Nanobody substitutions against a GntR-family regulator

The target is a GntR-family DNA-binding transcriptional regulator from Actinomycetes.

Target sequence: MPEHCEAALLPVASTTRRDGVIAQIKRAIVLGSLQPGEKLTEARLSSELNVSRPTVREALGQLAQEGLLVQEPYRGLRVASLDDAALLDIAETRMALDMQAVSAILADASGHRMELVLQAWRDFDARAFDPDPLVYHEAHLAFHRSIWAASENYLLMRLWPVTEAHITIALLHDQYTRADPARAHAVHAALIEAFETCDLEQIRAAFTVHTIGSARELVALLAARRAAT

Starting nanobody, numbered sequentially and not by an antibody scheme: EVQLVESGGGLVQPGGSLRLSCVGSGRTDRIALMGWYRQAPGQEPEFLARISSRGRTHYADSVKGRFTISRDLAKSTVYLQMDYLKPEDTAVYYCNALTFDEPDFAWGQGTQVTVSS

Predicted complex (target, then binder):
């Protein structure tokens, strides 16, 4: 009766000023003008973005829900940051999940899953030198998501949103420390060269360099910067 | 580990051509990519071109259409054919390689290219 019919979900409202604030904060994080661990206040952002404090509060709440910001007691709201141990944990966990995807891709005798990987590469390659750092960041993240998607493993795709914020923050830490687009393109090209060998151990070696090796280098660079101060 | 040796640099007039060579030795079976960078005095290194083990190429916009990267499959050698050279192409040109199992590029020692009348 009415409750059965009228209990239907309502359409979600279209884009709002909140969405514009979210985009500007994400852009600032990607560009490095908001650094990992940096404290944010509603008053600062309201002033800088010329937007009401309630709108800013809503945007910050959504970014915290997504994991890009962290609300901590007595420390306020901050851009998410990963310590050395967390960066290594993310890399090791991501490596294990990446290799599960690789195994499923290689097990597909039809070659369809490999073609999905090659398409993901072409999509990334088309944007790998985009001058807009946000476009690059989104393409970079999408490339890694697309490798999991190419596996056609249902659970990996369910896990991606759960891990996405951690992977995003790890990629941004690397980007802030090693801004070198040609090197970044080369290391992703090497992953694809490895995929096309269809040799699990060569692919494993390439992923080890790409994820664990890269994370260890990042941790060493960050430690060196702390020691220099 | 991979060792790289560049050759073919020198002095050339504007509008001229030059061909650089880079010979790899050592663990060349692990090479995924080889490529070229250049660095002028007081400038940051600039990516120019790379070629994969399967022949896929990529070029910087600044040299696209003038520079051609190629390779000799049998010898772990790459070439950079540089045409229509300009004074702003004057730099030290470096070969590099990226292997499947190393995080950093291997680099050659560089070869000087000077474009002047």
């Amino acid at each position: 009766m009415p409750e059965h019919c009228e209990a239907a979900l309502l359409p979600v409202a279209s884009t709002t000023r909140r969405d514009g604030v979210i985009a500007q904060i994400k852009r600032a994080i990607v560009l490095g003008s908001l650094q990992p661990g940096e404290k944010l206040t509603e008053a600062r952002l309201s002033s800088e973005l010329n937007v009401s404090r309630p709108t800013v509060r809503e945007a910050l709440g959504q970014l915290a829900q997504e994991g890009l910001l962290v609300q901590e007691p007595y420390r306020g709201l901050r851009v998410a940051s990963l310590d050395d141990a967390a960066l290594l944990d993310i890399a090791e966990t991501r490596m294990a999940l990446d290799m599960q995807a690789v195994s499923a891709i290689l097990a597909d005798a039809s070659g369809h899953r490999m073609e999905l990987v090659l398409q993901a590469w072409r999509d990334f390659d088309a944007r790998a030198f985009d001058p807009d750092p946000l476009v690059y960041h989104e393409a970079h993240l999408a490339f890694h998501r697309s490798i999991w998607a190419a596996s056609e493993n249902y659970l990996l795709m369910r896990l991606w949103p759960v891990t996405e914020a951690h992977i995003t923050i790890a990629l941004l830490h690397d980007q802030y420390t090693r801004a070198d687009p040609a090197r970044a393109h080369a290391v992703h090209a090497a992953l694809i060269e490895a995929f096309e060998t269809c040799d699990l151990e060569q692919i494993r070696a390439a992923f080890t360099v790409h994820t664990i090796g890269s994370a260890r280098e990042l941790v060493a660079l960050l430690a060196a910067r702390r020691a220099a101060t | 580990e991979v060792q790289l040796v560049e050759s073919g640099g020198g002095l050339v007039q504007p509008g001229g051509s030059l061909r650089l060579s880079c010979v790899g030795s050592g663990r060349t079976d692990r090479i995924a990519l080889m490529g070229w960078y250049r660095q002028a005095p007081g400038q940051e290194p600039e990516f120019l071109a790379r070629i994969s083990s399967r022949g896929r190429t990529h070029y910087a916009d600044s040299v696209k259409g003038r520079f051609t990267i190629s390779r000799d499959l049998a010898k772990s050698t790459v070439y950079l054919q540089m045409d229509y050279l300009k004074p702003e192409d004057t730099a030290v040109y470096y070969c590099n390689a990226l292997t499947f199992d190393e995080p950093d590029f291997a680099w050659g020692q560089g070869t000087q290219v000077t474009v002047s009348s």

All structures and binding effects here, however plausible, are computed predictions, not measurements.

The first mutant combines A32->L and L33->D in CDR1, and computed binding goes down sharply. In the starting nanobody, A32 rests against target A190, and L33 against target A186 and A189. The mutant has no reliable pose. Extra bulk and a charge probably suit this alanine-rich helix face poorly, though their effects cannot be separated. The starting design remains the template, the best design so far and the base for the next substitution.

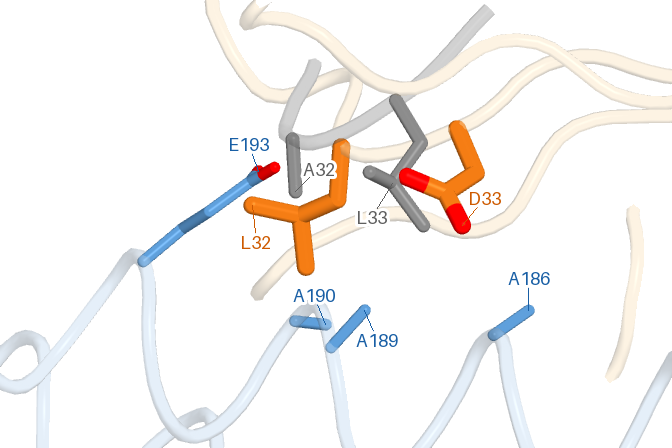
A32->L and L33->D beside target A186, A189, A190 and E193, with old side chains gray, new ones orange and target residues blue. Here and below, any dashes link polar atoms that lie close in one sampled model; a bond that most other predictions lack is treated as absent in the text.

H58->G in CDR2 sends computed binding far down. The histidine lies against target F129 and H185, and with glycine the nanobody cannot be placed confidently. Losing the ring likely removes useful packing and may also loosen the backbone. H58 stays.

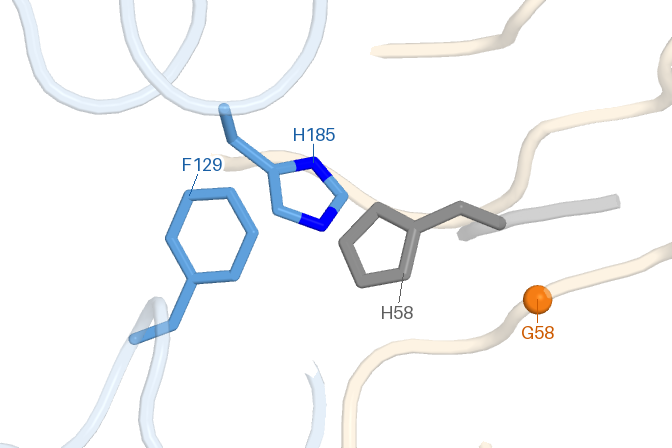
H58->G beside target F129 and H185.

With R54->S in CDR2, computed binding goes up. The arginine leans on target E196 and hydrogen-bonds to its backbone. Serine gives up those contacts, keeps its own backbone hydrogen bond to target E193 and adds a side-chain bond to that glutamate. A short hydroxyl group seems to fit well here, even though binder D104 loses its salt bridge to target R183. This mutant becomes the template.

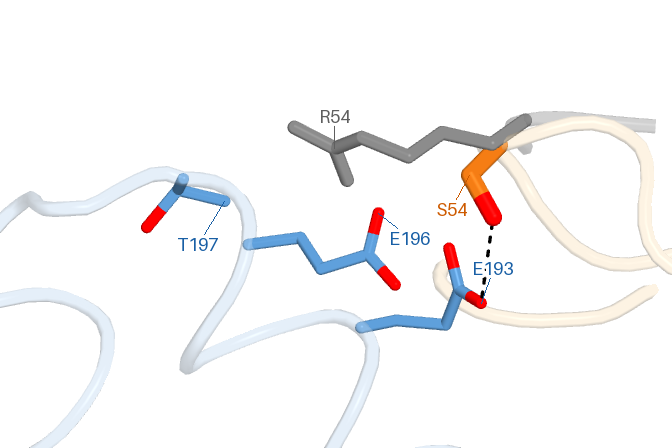
R54->S with target E193, E196 and T197.

Pairing L33->M in CDR1 with F105->M in CDR3 brings a large drop in computed binding. In the template, L33 covers target A186 and A189, while F105 sits against target R183 and A186. No dependable pose emerges for the mutant. Methionine is also hydrophobic, so shape or rigidity may matter at one or both positions. Neither substitution is kept.

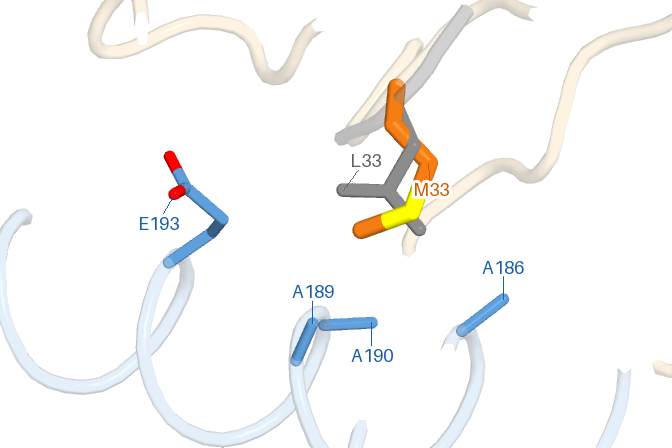
L33->M with target A186, A189, A190 and E193.

The next mutant carries T57->I in CDR2 and P103->L in CDR3, and computed binding rises. Binder position 57 has no persistent target contact before or after. P103 only grazes target R183 and V209, whereas leucine settles against target V187, V209, G213 and S214. That largely nonpolar packing is a possible cause, but this mutant cannot assign credit to either substitution. Both enter the template.

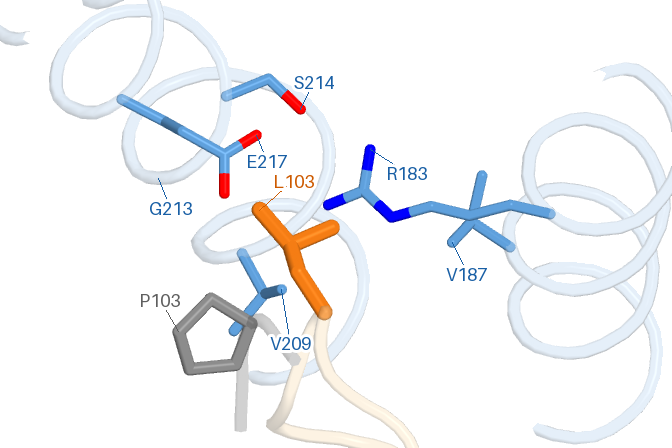
P103->L among target R183, V187, V209, G213, S214 and E217.

D101->P in CDR3 lowers computed binding steeply. The aspartate only brushes target A205 and V209, so lost contacts hardly explain the result, and the mutant has no trustworthy pose. Proline may distort the loop that presents the neighbouring binder residues. The template keeps D101.

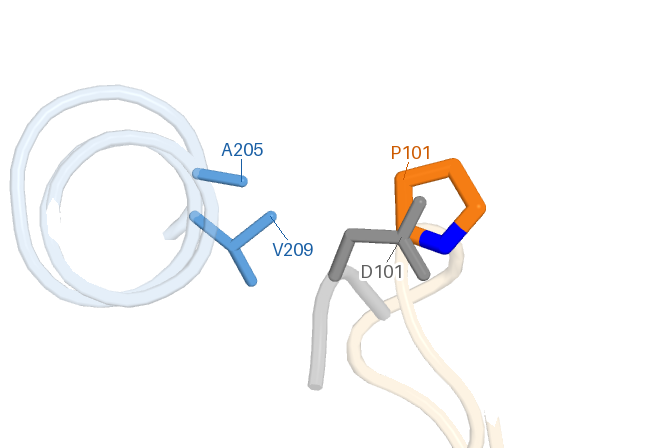
D101->P, laid onto the template's pose, near target A205 and V209.

Reverting with L103->P, while I57 stays, leaves computed binding about level. The leucine's packing on target V187, V209, G213 and S214 gives way to a backbone hydrogen bond to target R183. That bond may compensate, or the earlier gain may owe more to T57->I, in a way the contacts do not explain. The template retains L103.

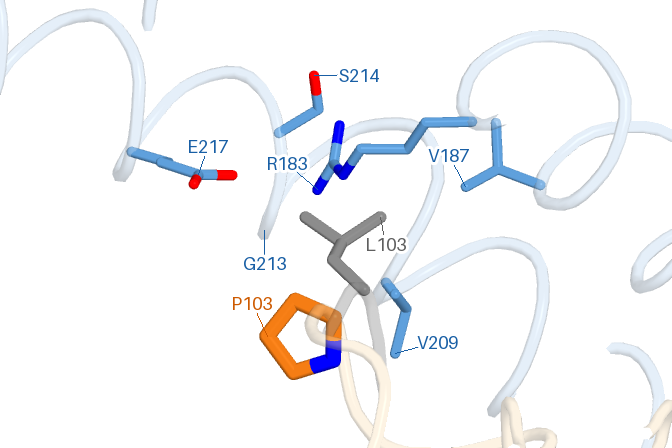
L103->P among target R183, V187, V209, G213, S214 and E217.

After S52->D in CDR2, computed binding falls a long way. The serine sits against target E193 and hydrogen-bonds to it, while the mutant yields no convincing pose. Aspartate would replace a hydrogen-bond donor with a negative charge beside that glutamate, so repulsion is a likely cause. The substitution is dropped.

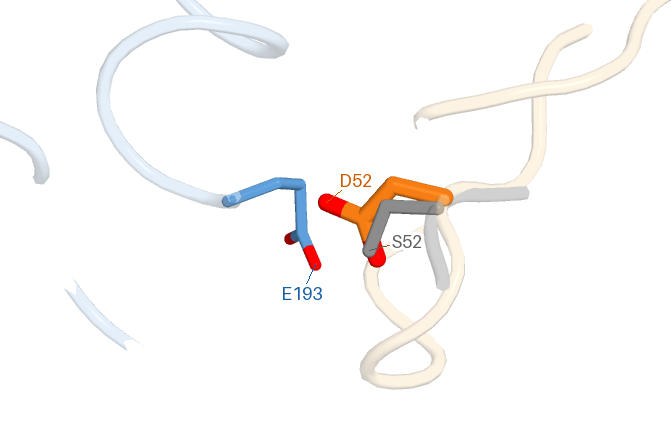
S52->D next to target E193.

S52->E puts a longer acid at the same position, and computed binding again goes far down. The new glutamate still touches target E193, but the hydrogen bond is gone and like charges sit close together, which supports the repulsion reading. Binder L33 also loses contact with target A189, while binder D104 regains its salt bridge to target R183. S52 stays.

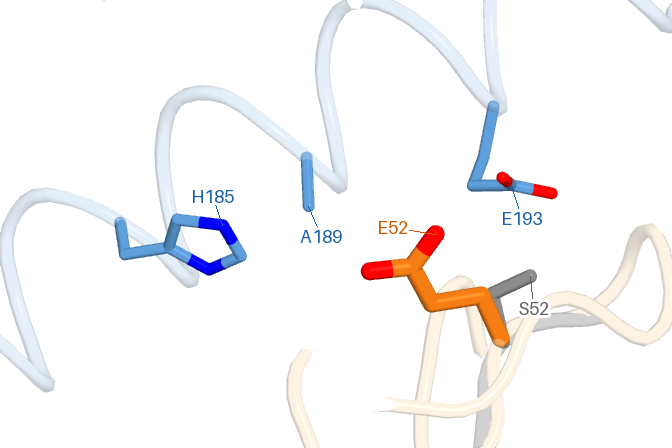
S52->E with target H185, A189 and E193.

L103->A in CDR3 makes little difference to computed binding. Alanine abandons the leucine's packing and only skims target R183 and V209, and the salt bridge from binder D104 to target R183 returns. With leucine, proline and alanine all faring alike, filling this patch appears optional. The template is unchanged.

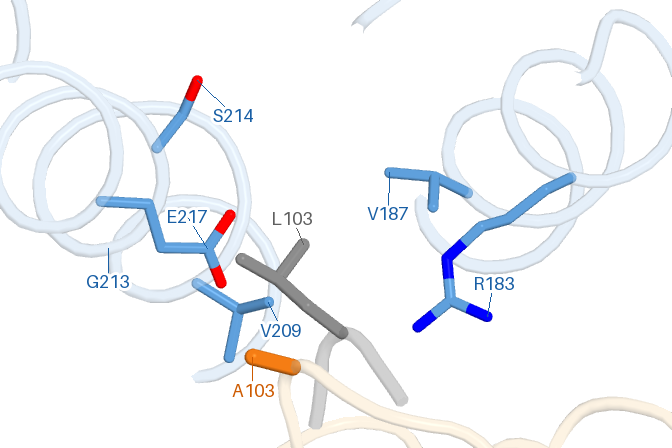
L103->A among target R183, V187, V209, G213, S214 and E217.

With S54->N in CDR2, computed binding drops heavily. Asparagine keeps the backbone and side-chain hydrogen bonds to target E193, presses against that residue and adds a bond to target E196. Elsewhere, binder L33 loses target A189 and binder F100 loses target Q202. The larger side chain may shift the nanobody enough to cost more in packing than the added bond repays. S54 is retained.

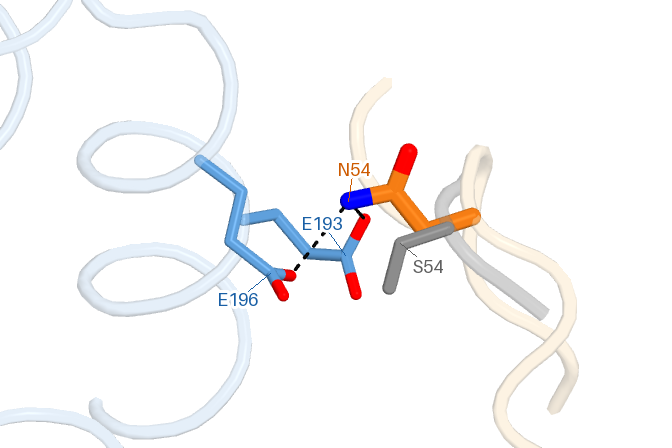
S54->N beside target E193 and E196.

L33->K in CDR1 takes computed binding down by a wide margin. Leucine's contact with target A186 and A189 is nonpolar, and the lysine mutant has no reliable placement. Alanine methyl groups offer a buried charge no partner, which probably accounts for the loss. The template keeps L33.

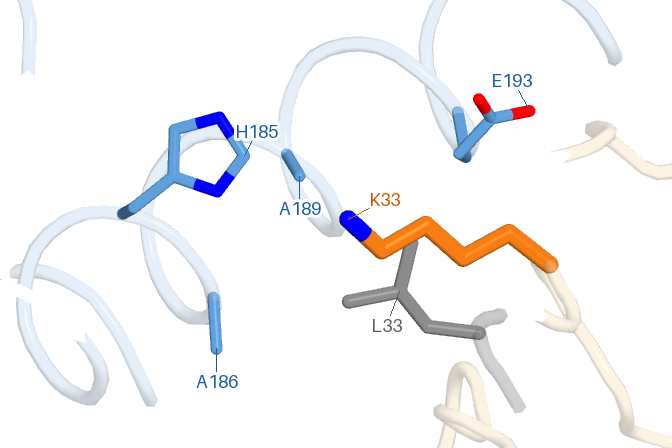
L33->K with target H185, A186, A189 and E193.

The S52->R mutant, in CDR2, shows a large fall in computed binding. Arginine trades the serine's hydrogen bond to target E193 for a salt bridge, but binder R56 loses its own bridge to that glutamate, and binder L103 leaves target S214. The new arginine appears to displace an existing partner. Since both charges fare badly, this position seems to need a small, neutral side chain, and serine stays.

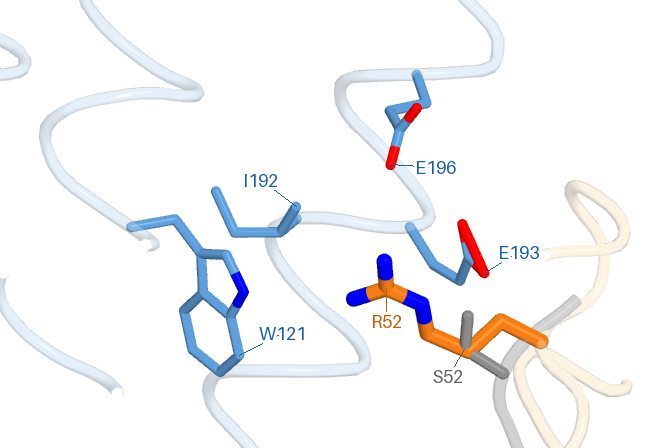
S52->R with target W121, I192, E193 and E196.

When S54->R in CDR2 and L103->P in CDR3 are made together, computed binding goes down strongly. Arginine lies against target E193 and E196 and forms a salt bridge with the latter, but lacks serine's side-chain hydrogen bond to E193. Proline replaces the leucine's packing with glancing contacts to target R183 and V209, and binder F100 loses target Q202. Because L103->P alone is about neutral, the arginine is the likelier cause, although the two may interact. Neither is carried forward.

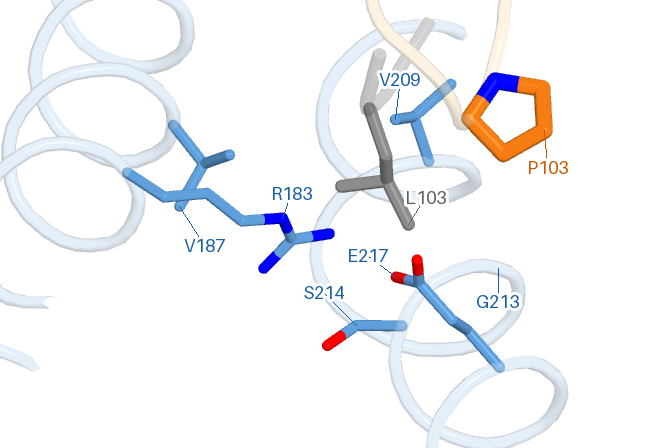
L103->P, from the double mutant, among target R183, V187, V209, G213, S214 and E217.

S53->R in CDR2 moves computed binding up. The serine hydrogen-bonds to target E193, whereas arginine makes only slight contact with it, so the local contacts do not explain the gain. A positive charge near this acidic stretch may help at longer range. Binder D104 also recovers its salt bridge to target R183, although that bridge appears in mutants that do not improve. This mutant becomes the template.

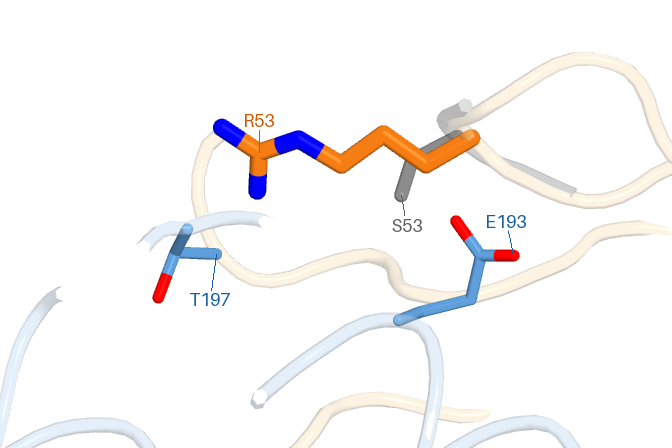
S53->R near target E193 and T197.

The best design overall carries S53->R, R54->S, T57->I and P103->L. Its computed binding is far above that of the starting nanobody, and its interface is predicted with confidence.

Final sequence: EVQLVESGGGLVQPGGSLRLSCVGSGRTDRIALMGWYRQAPGQEPEFLARISRSGRIHYADSVKGRFTISRDLAKSTVYLQMDYLKPEDTAVYYCNALTFDELDFAWGQGTQVTVSS

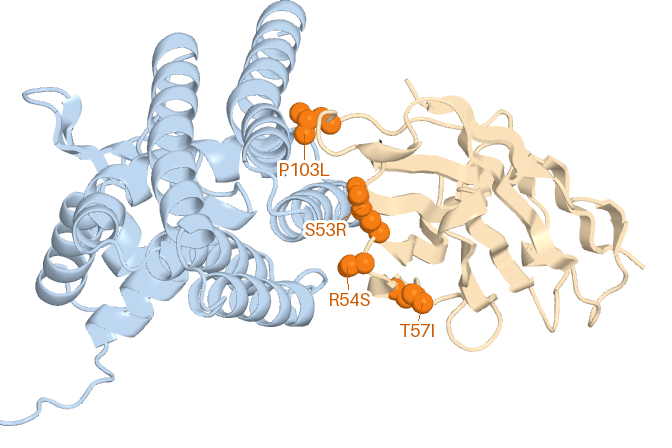
The final complex, with the target pale blue, the binder pale orange and the side chains that differ from the start as orange spheres.

The predictions favor a binder that covers the target's small nonpolar residues A186, V187, A189, A190 and A194 with closely fitting hydrophobic side chains, supplied here by binder A32, L33, L98, F100 and F105. Beside that surface, they favor keeping the ring of binder H58 against target F129 and H185. Binder F47 and R50 also engage this end of the site, around target A182 and H185, but their importance is untested.

At target E193 and E196, the predictions favor small, neutral hydrogen-bond donors, namely serines at binder positions 52 and 54, with binder R56 supplying the salt bridges. Arginine is favored at binder position 53, where it has little direct contact. Isoleucine at binder position 57 is worth keeping despite its unexplained role, and position 103 accepts leucine, proline or alanine.

The changes to avoid in the binder, on these predictions, are a charge at 33 or 52, larger side chains at 54, glycine at 58, proline at 101, and methionines at 33 and 105 together. An extra hydrogen bond or salt bridge is no assurance of better computed binding when existing contacts are lost along the way.